# Fitting a nanobody to a DUF4258 protein

The site on this DUF4258 domain-containing protein from Algoriphagus posed a mixed chemical problem. Charged side chains, many of them basic, lay beside aliphatic and aromatic ones, so a binder had to cover greasy surface without stranding a charge.

The target: MDFDFSIHSLEQMTSRGITNSQVIEVLKNPDQVIKESEVSDIEVYQSIFKNIQGGNYMIRVFVNRTKNPKLVVTVYKTTKVFKYWQNEGNL

The starting nanobody: QVQLVESGGGLVQPGGSLRLSCVDSRSLSSEDDKNWYRQAPGKERELVAALELFFKPKYADSVKGRFTISRDNAKNTVYLQMRDLKPEDTAVYYCNLEYRTDNEEDPWGQGTQVTVSS

In silico complex, binder last:
Amino acid sequence: MDFDFSIHSLEQMTSRGITNSQVIEVLKNPDQVIKESEVSDIEVYQSIFKNIQGGNYMIRVFVNRTKNPKLVVTVYKTTKVFKYWQNEGNL
Amino acid sequence: QVQLVESGGGLVQPGGSLRLSCVDSRSLSSEDDKNWYRQAPGKERELVAALELFFKPKYADSVKGRFTISRDNAKNTVYLQMRDLKPEDTAVYYCNLEYRTDNEEDPWGQGTQVTVSS
């Protein structure tokens, strides 16, 4: 699976302390892929990770699926896992 | 210090309209989540509207079709347009930003009162 990275996404990874290997892992083996609708240009690949204190955080990778290769447009991490986690029973 | 200042609240009759504004004393980042919450007396604070980059706005079921969240980055302002107001919309309304880093606390405004009564 091929992805390109925007200059903005690379800058955000650096500024937010998100490694290339974490983003590649999320893109290869996402815990969830979120799309707003079938017509949305953006999909969010997201996965839960453990911090060094054992707490959970989520990395969310925003992908423009209309590009070839698909384009990573931004990336961030958050401890607000429940806010963004989509329950499978609700799909 | 980051300060969010809400305005535009007041007393309004049922069926009326108000537009709330939330001004960020710093530059408003396009990537931060922008949220409106409300809290009625004796109730928990609830999310009313949310604006996430690249996604359509999200609304609580009780306000869908009546409320519209928007932003104007040139004015560092987030809006909540409220139409067809009902007595159950009476609450203190708060704006909130969710930063894209865990290193800083997300800022909250002090709130603006909306009262819907005849």
């Amino acid at each position: 699976m091929d992805f390109d990275f925007s200059i903005h996404s690379l800058e955000q990874m650096t500024s937010r302390g998100i490694t290339n290997s974490q983003v590649i892992e999320v893109l290869k083996n996402p815990d969830q892929v979120i799309k707003e609708s079938e017509v949305s240009d953006i999909e969010v690949y997201q996965s839960i990770f453990k911090n060094i204190q054992g707490g959970n955080y989520m990395i969310r990778v925003f992908v423009n699926r209309t590009k070839n290769p698909k384009l990573v447009v931004t990336v961030y991490k958050t401890t607000k896992v429940f806010k963004y986690w989509q329950n499978e029973g609700n799909l | 210090q980051v300060q969010l200042v809400e305005s535009g609240g007041g007393l309004v009759q049922p069926g009326g309209s108000l537009r709330l504004s939330c001004v960020d004393s710093r530059s408003l980042s396009s990537e931060d989540d922008k949220n409106w919450y409300r809290q009625a007396p004796g109730k928990e604070r609830e999310l009313v509207a949310a604006l996430e980059l690249f996604f359509k706005p999200k609304y609580a079921d009780s306000v869908k079709g009546r409320f519209t969240i928007s932003r104007d980055n040139a004015k560092n302002t987030v809006y909540l347009q409220m139409r067809d107001l009902k007595p159950e919309d009476t609450a203190v309304y708060y704006c909130n930003l969710e930063y894209r880093t865990d290193n800083e606390e997300d800022p909250w405004g002090q709130g603006t009162q909306v009262t819907v009564s005849s």

Every structure and binding effect described here was computed, and none was measured. Numbering runs sequentially along each chain, with no antibody scheme. Each round mutated the nanobody that was then the running best.

## K56S

In CDR2, K56 rested against target E36. With serine there, the design came out ahead in the prediction and became the running best. S56 hydrogen-bonded to E36 through both backbone and side chain, suggesting that a short donor suited this spot better than a flexible lysine.

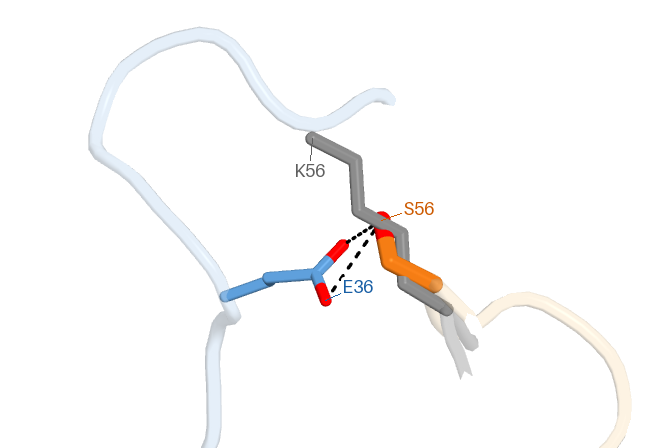
K56S beside target E36, with the old side chain gray, the new one orange and target residues blue. The close-ups each come from a single predicted structure, whose polar contacts are dashed; a bond that most other predictions lack is treated as absent in the text.

## E31Q, F54N and R100N

E31 in CDR1 hydrogen-bonded to target H8 and T74 and paired with R16. F54 in CDR2 lay on target I42, F62 and V73, while R100 in CDR3 hydrogen-bonded to target Y76 and Y84. The modelled interface deteriorated sharply, and the mutations were dropped. No reliable pose emerged; lost charge or lost hydrophobic contact could have been responsible.

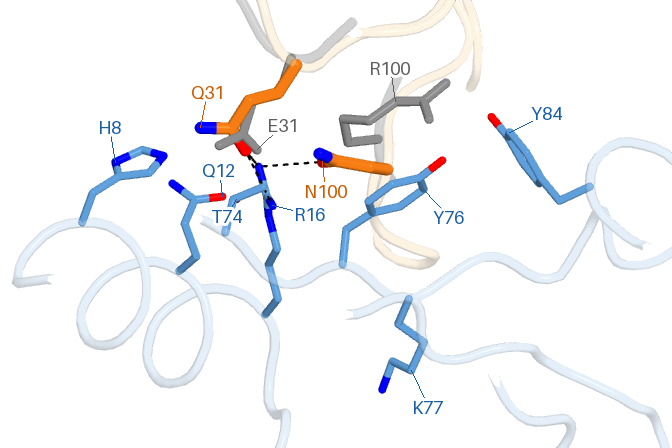
R100N and E31Q near target H8, R16, T74, Y76 and Y84.

## D33W, L53F and Y99N

D33 in CDR1 formed a salt bridge with target K83 and a hydrogen bond with Y84. L53 grazed target F62, and Y99 had no stable partner. The predicted effect was negative, so the running best stood. The variant could not be placed confidently, though losing the acid opposite K83 was a plausible cost.

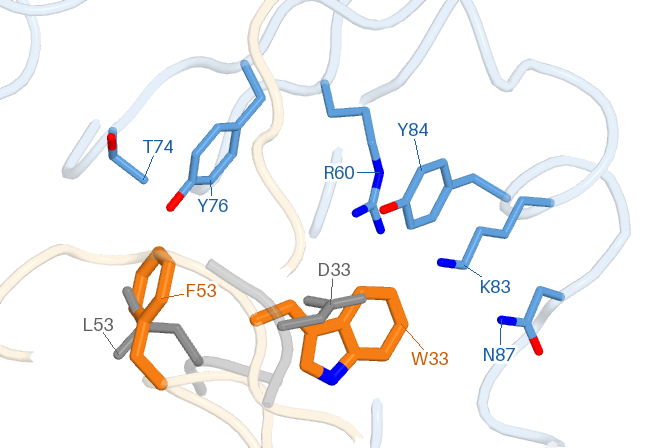
D33W and L53F near target R60, Y76, K83 and Y84.

## D33E, D102W and N103G

D33 still held target K83 and Y84. In CDR3, D102 only brushed target T79, and N103 made no lasting contact. The modelled interaction got stronger, and all three were kept. E33 preserved the aspartate's bonds, G103 remained free, and W102 spread over target Y57, K77, T78 and T79. That broad ring probably helped, though it was not tested alone.

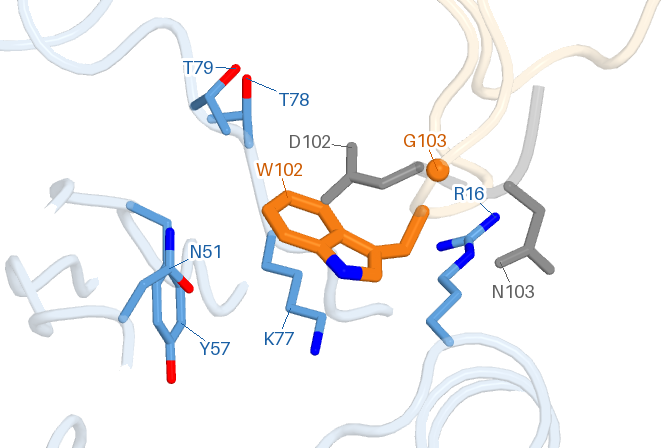
D102W and N103G near target Y57, K77, T78 and T79, with the old binder laid onto the new pose.

## S56N and R100N

S56 gripped target E36, and R100 bonded to target Y76 and Y84 while sitting near the like-charged R60. This pair came out far behind in the prediction and was discarded. With no trustworthy pose, the damage could not be assigned to either position.

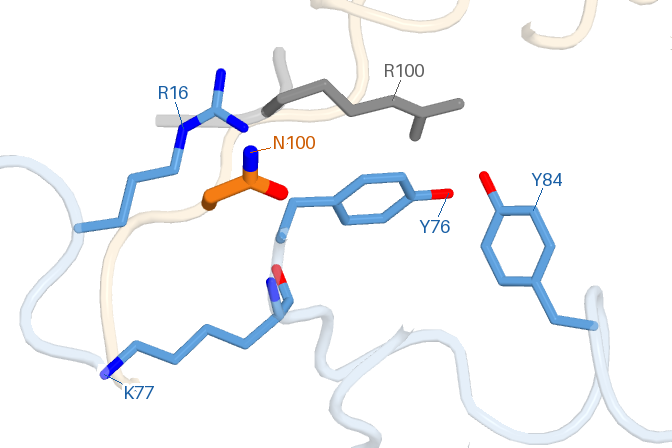
R100N near target R16, Y76, K77 and Y84.

## E31D and R100A

E31 linked target H8, T74 and R16, and R100 lay along target Y76. The modelled interaction got weaker, and neither mutation was kept. D31 retained the hydrogen bonds but lost R16, while A100 met target R16 and K77. The pose shifted, with E33 replacing E52 as the partner of target R60, so the cost may have been spread widely.

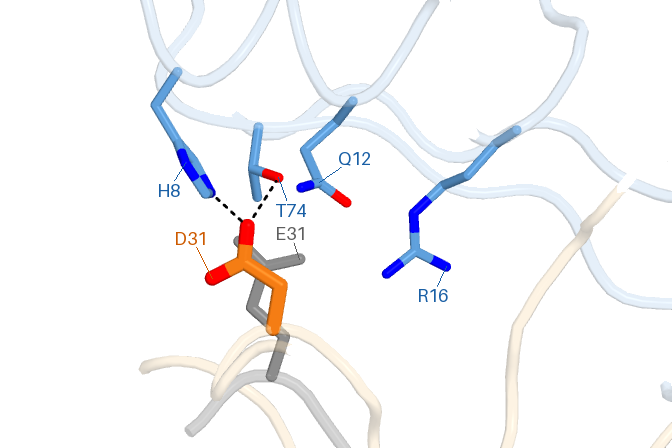
E31D among target H8, Q12, R16 and T74.

## T101Y

T101 in CDR3 had no consistent target contact. Tyrosine came out behind in the prediction and was set aside. Its ring merely skimmed target S15 and R16, which did not explain the decline.

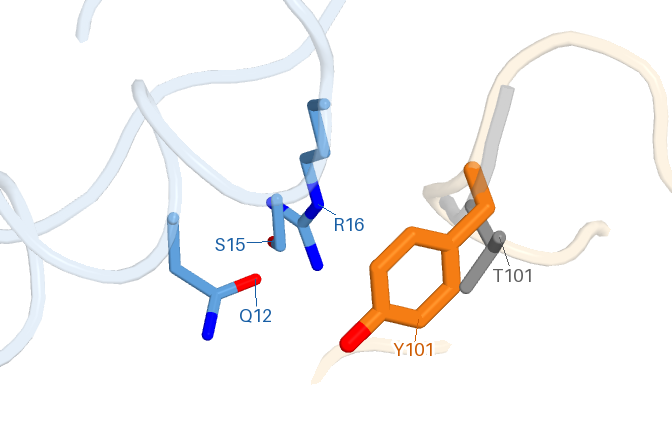
T101Y near target Q12, S15 and R16.

## E31D and T101Y

E31 engaged target H8, T74 and R16, while T101 was unengaged. Again the predicted effect was negative, leaving the running best unchanged. D31 kept those partners and Y101 grazed target K77, but R100 lost its hydrogen bonds to target Y76 and Y84, a possible source of the setback.

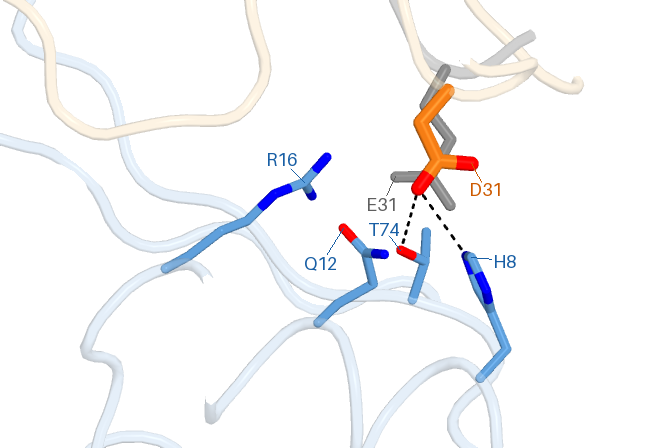
E31D beside target H8, Q12, R16 and T74.

## E33T, F54I and D106G

E33 paired with target K83, F54 covered target I42, F62 and V73, and D106 in CDR3 paired with target K80. The modelled interface deteriorated badly, and the set was abandoned. No dependable pose was found. Removing acids opposite the lysines may have hurt, as may the branched shape of isoleucine.

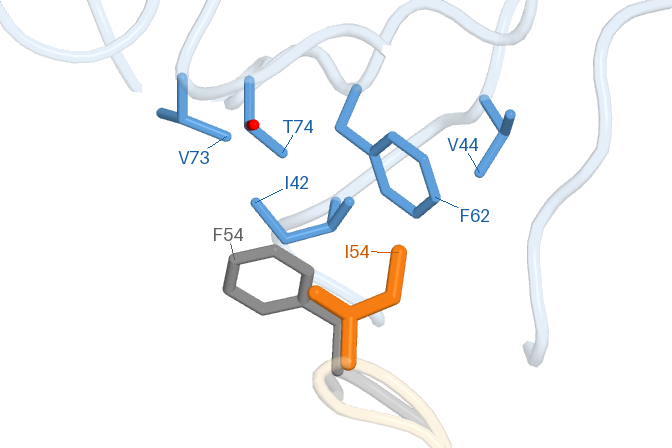
F54I near target I42, F62 and V73, with the variant laid onto the earlier design's pose.

## S29D and E31D

S29 in CDR1 had no regular partner, and E31 bound target H8, T74 and R16. The modelled interface improved, giving a new running best. Both aspartates formed salt bridges with R16, and D31 kept its hydrogen bonds. Since E31D had appeared in losing combinations, the added charge at 29 was a plausible contributor.

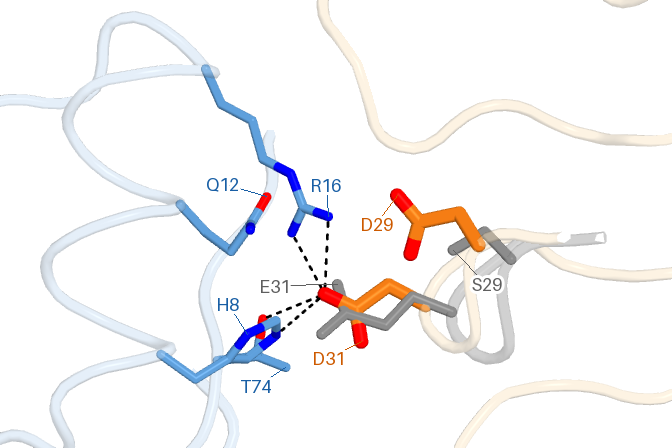
E31D and S29D near target H8, Q12, R16 and T74.

## E52F

E52 in CDR2 formed a salt bridge with target R60. Phenylalanine made the modelled interaction much weaker and was rejected. F52 settled against target F62, while F54 lost that contact and R100 lost its hydrogen bond to target Y76. The ring apparently disturbed its neighbours while offering no replacement ion pair.

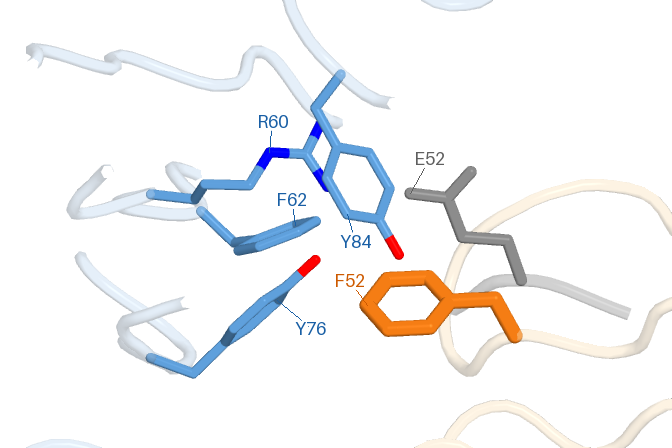
E52F near target R60, F62, Y76 and Y84.

## T101Y

T101 now lightly touched target R16. The predicted effect of tyrosine was strongly negative, and threonine stayed. Y101 found no steady partner, and the contacts left so large a drop unexplained.

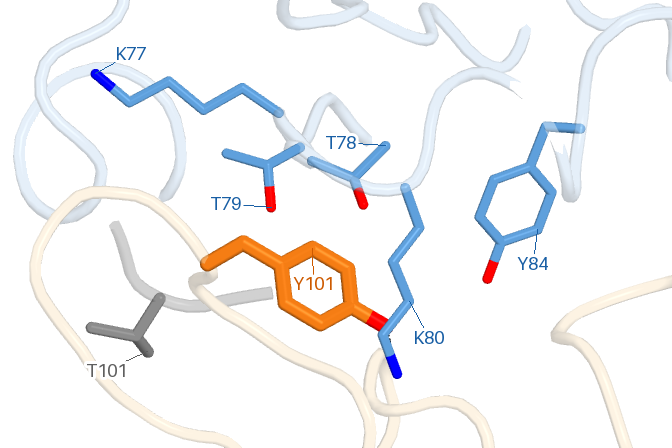
T101Y near target K77, T78, T79 and K80, with the old binder laid onto the new pose.

## E52R, R100A and D106S

E52 paired with target R60, R100 bonded to target Y76 and Y84 close to that same arginine, and D106 paired with target K80. The design came out ahead in the prediction and became the running best. R52 formed a salt bridge with target E36, A100 touched target Y76, and S106 was free. L53 now nestled against target F62 and Y76, and W102 made a backbone hydrogen bond with target K77. Removing the long arginine perhaps eased repulsion and crowding, although R100A had lost in other company.

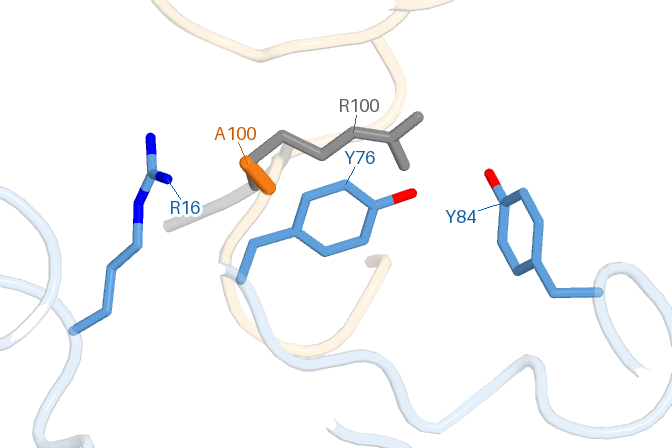
R100A near target R16, Y76 and Y84.

## F54L, T101Y and E104L

F54 covered target I42, F62 and V73, T101 brushed target R16 and K77, and E104 in CDR3 lacked a partner. The predicted effect was positive, and all three were carried forward. L54 kept the same hydrophobic partners, Y101 leaned on R16, and L104 stayed unengaged. F55 gained target I42, and the A100 backbone bonded to R16, though E98 lost a salt bridge with target K80. Tyrosine may have suited the remodelled loop, or its companions may have outweighed its cost.

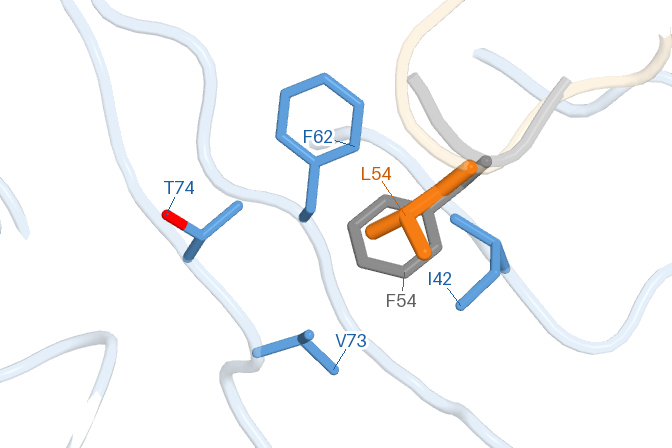
F54L among target I42, F62, V73 and T74.

## L54S, Y101R and G103N

L54 filled the target's hydrophobic patch, Y101 lay against target R16, and G103 skirted target K77 through K80. The variant fell far behind in the prediction and was dropped. It gave no credible pose. Serine probably left the patch uncovered, and arginine may have repelled R16.

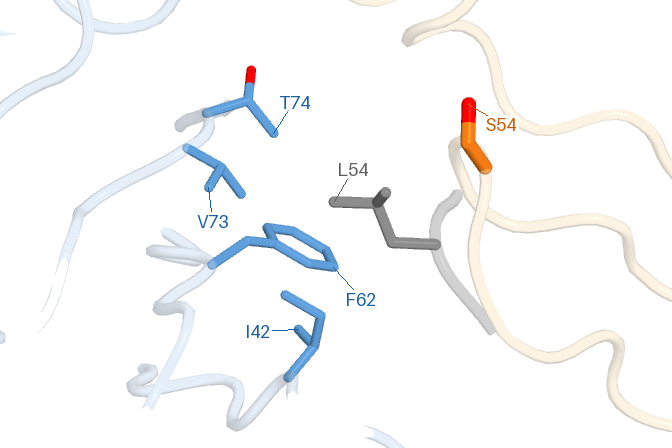
L54S near target I42, F62, V73 and T74.

## F55Y and E105N

F55 in CDR2 contacted target I34, E36, I42 and V44, and E105 in CDR3 paired with target K80. The modelled interaction got far weaker, so the running best remained. Y55 lost both isoleucines, and N105 offered K80 a hydrogen bond in place of a salt bridge. Either a hydroxyl in greasy surroundings or the missing charge could have mattered.

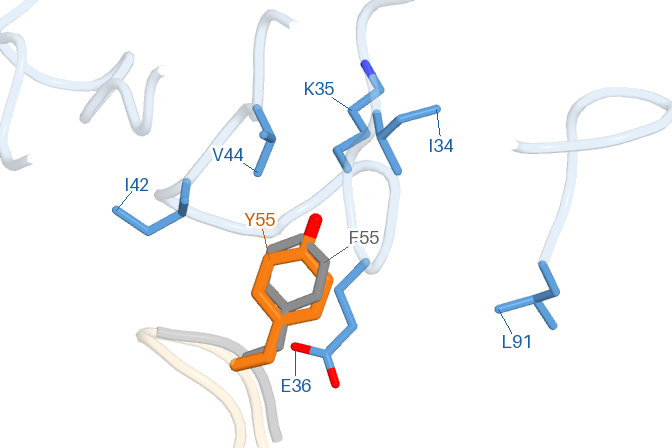
F55Y near target I34, E36, I42 and V44.

## L53F, F55Y and S56R

L53 lay on target F62 and Y76, F55 reached target I34, E36, I42 and V44, and S56 bonded to E36. The modelled interface deteriorated severely, and none was retained. F53 lost contact, Y55 moved toward target F62 and R60, and R56 kept only the backbone bond. R52 also lost its salt bridge, suggesting that the bulkier loop no longer fitted.

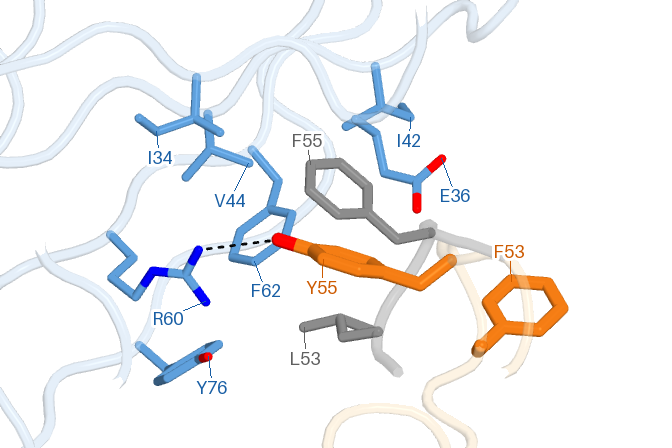
F55Y and L53F near target I34, E36, I42, V44, F62 and Y76.

## What this target wants

The best design overall came from the F54L, T101Y and E104L round. It finished far ahead of the start in the prediction, with a confidently modelled interface.

Its sequence: QVQLVESGGGLVQPGGSLRLSCVDSRSLDSDDEKNWYRQAPGKERELVAALRLLFSPKYADSVKGRFTISRDNAKNTVYLQMRDLKPEDTAVYYCNLEYAYWGLESPWGQGTQVTVSS

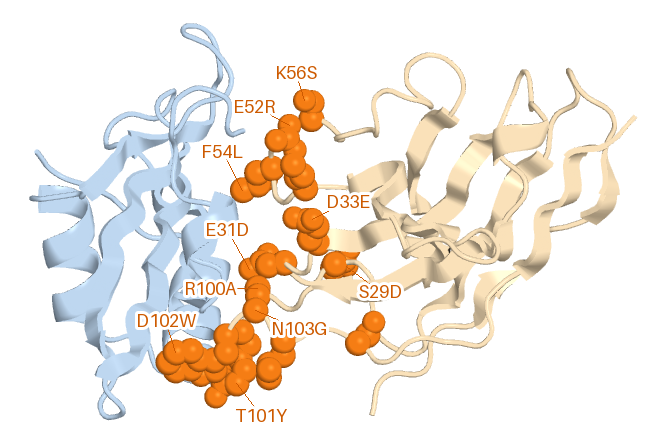
The final complex, with the target pale blue, the binder pale orange and side chains that differ from the start as orange spheres.

The predictions favored a hydrophobic CDR2, with L53, L54 and F55 covering target I34, I42, V44, F62, V73 and Y76. Beside them, R52 and the small donor S56 held target E36.

Around that core, they favored acids facing basic residues: D31 at target R16, also bonding to H8 and T74; E33 and E98 at target K83 and Y84; and E105 at target K80. In CDR3, the small A100 and broad W102 added backbone hydrogen bonds and surface contact, while Y101 appeared in a winner only after its surroundings had changed.

Most mutations came in groups, so individual preferences remain inferences. On that footing, the predictions argued against aromatics at 52 or 53, polar groups at 54 or 55, larger side chains at 56, and removing the acids at 31, 33 or 105.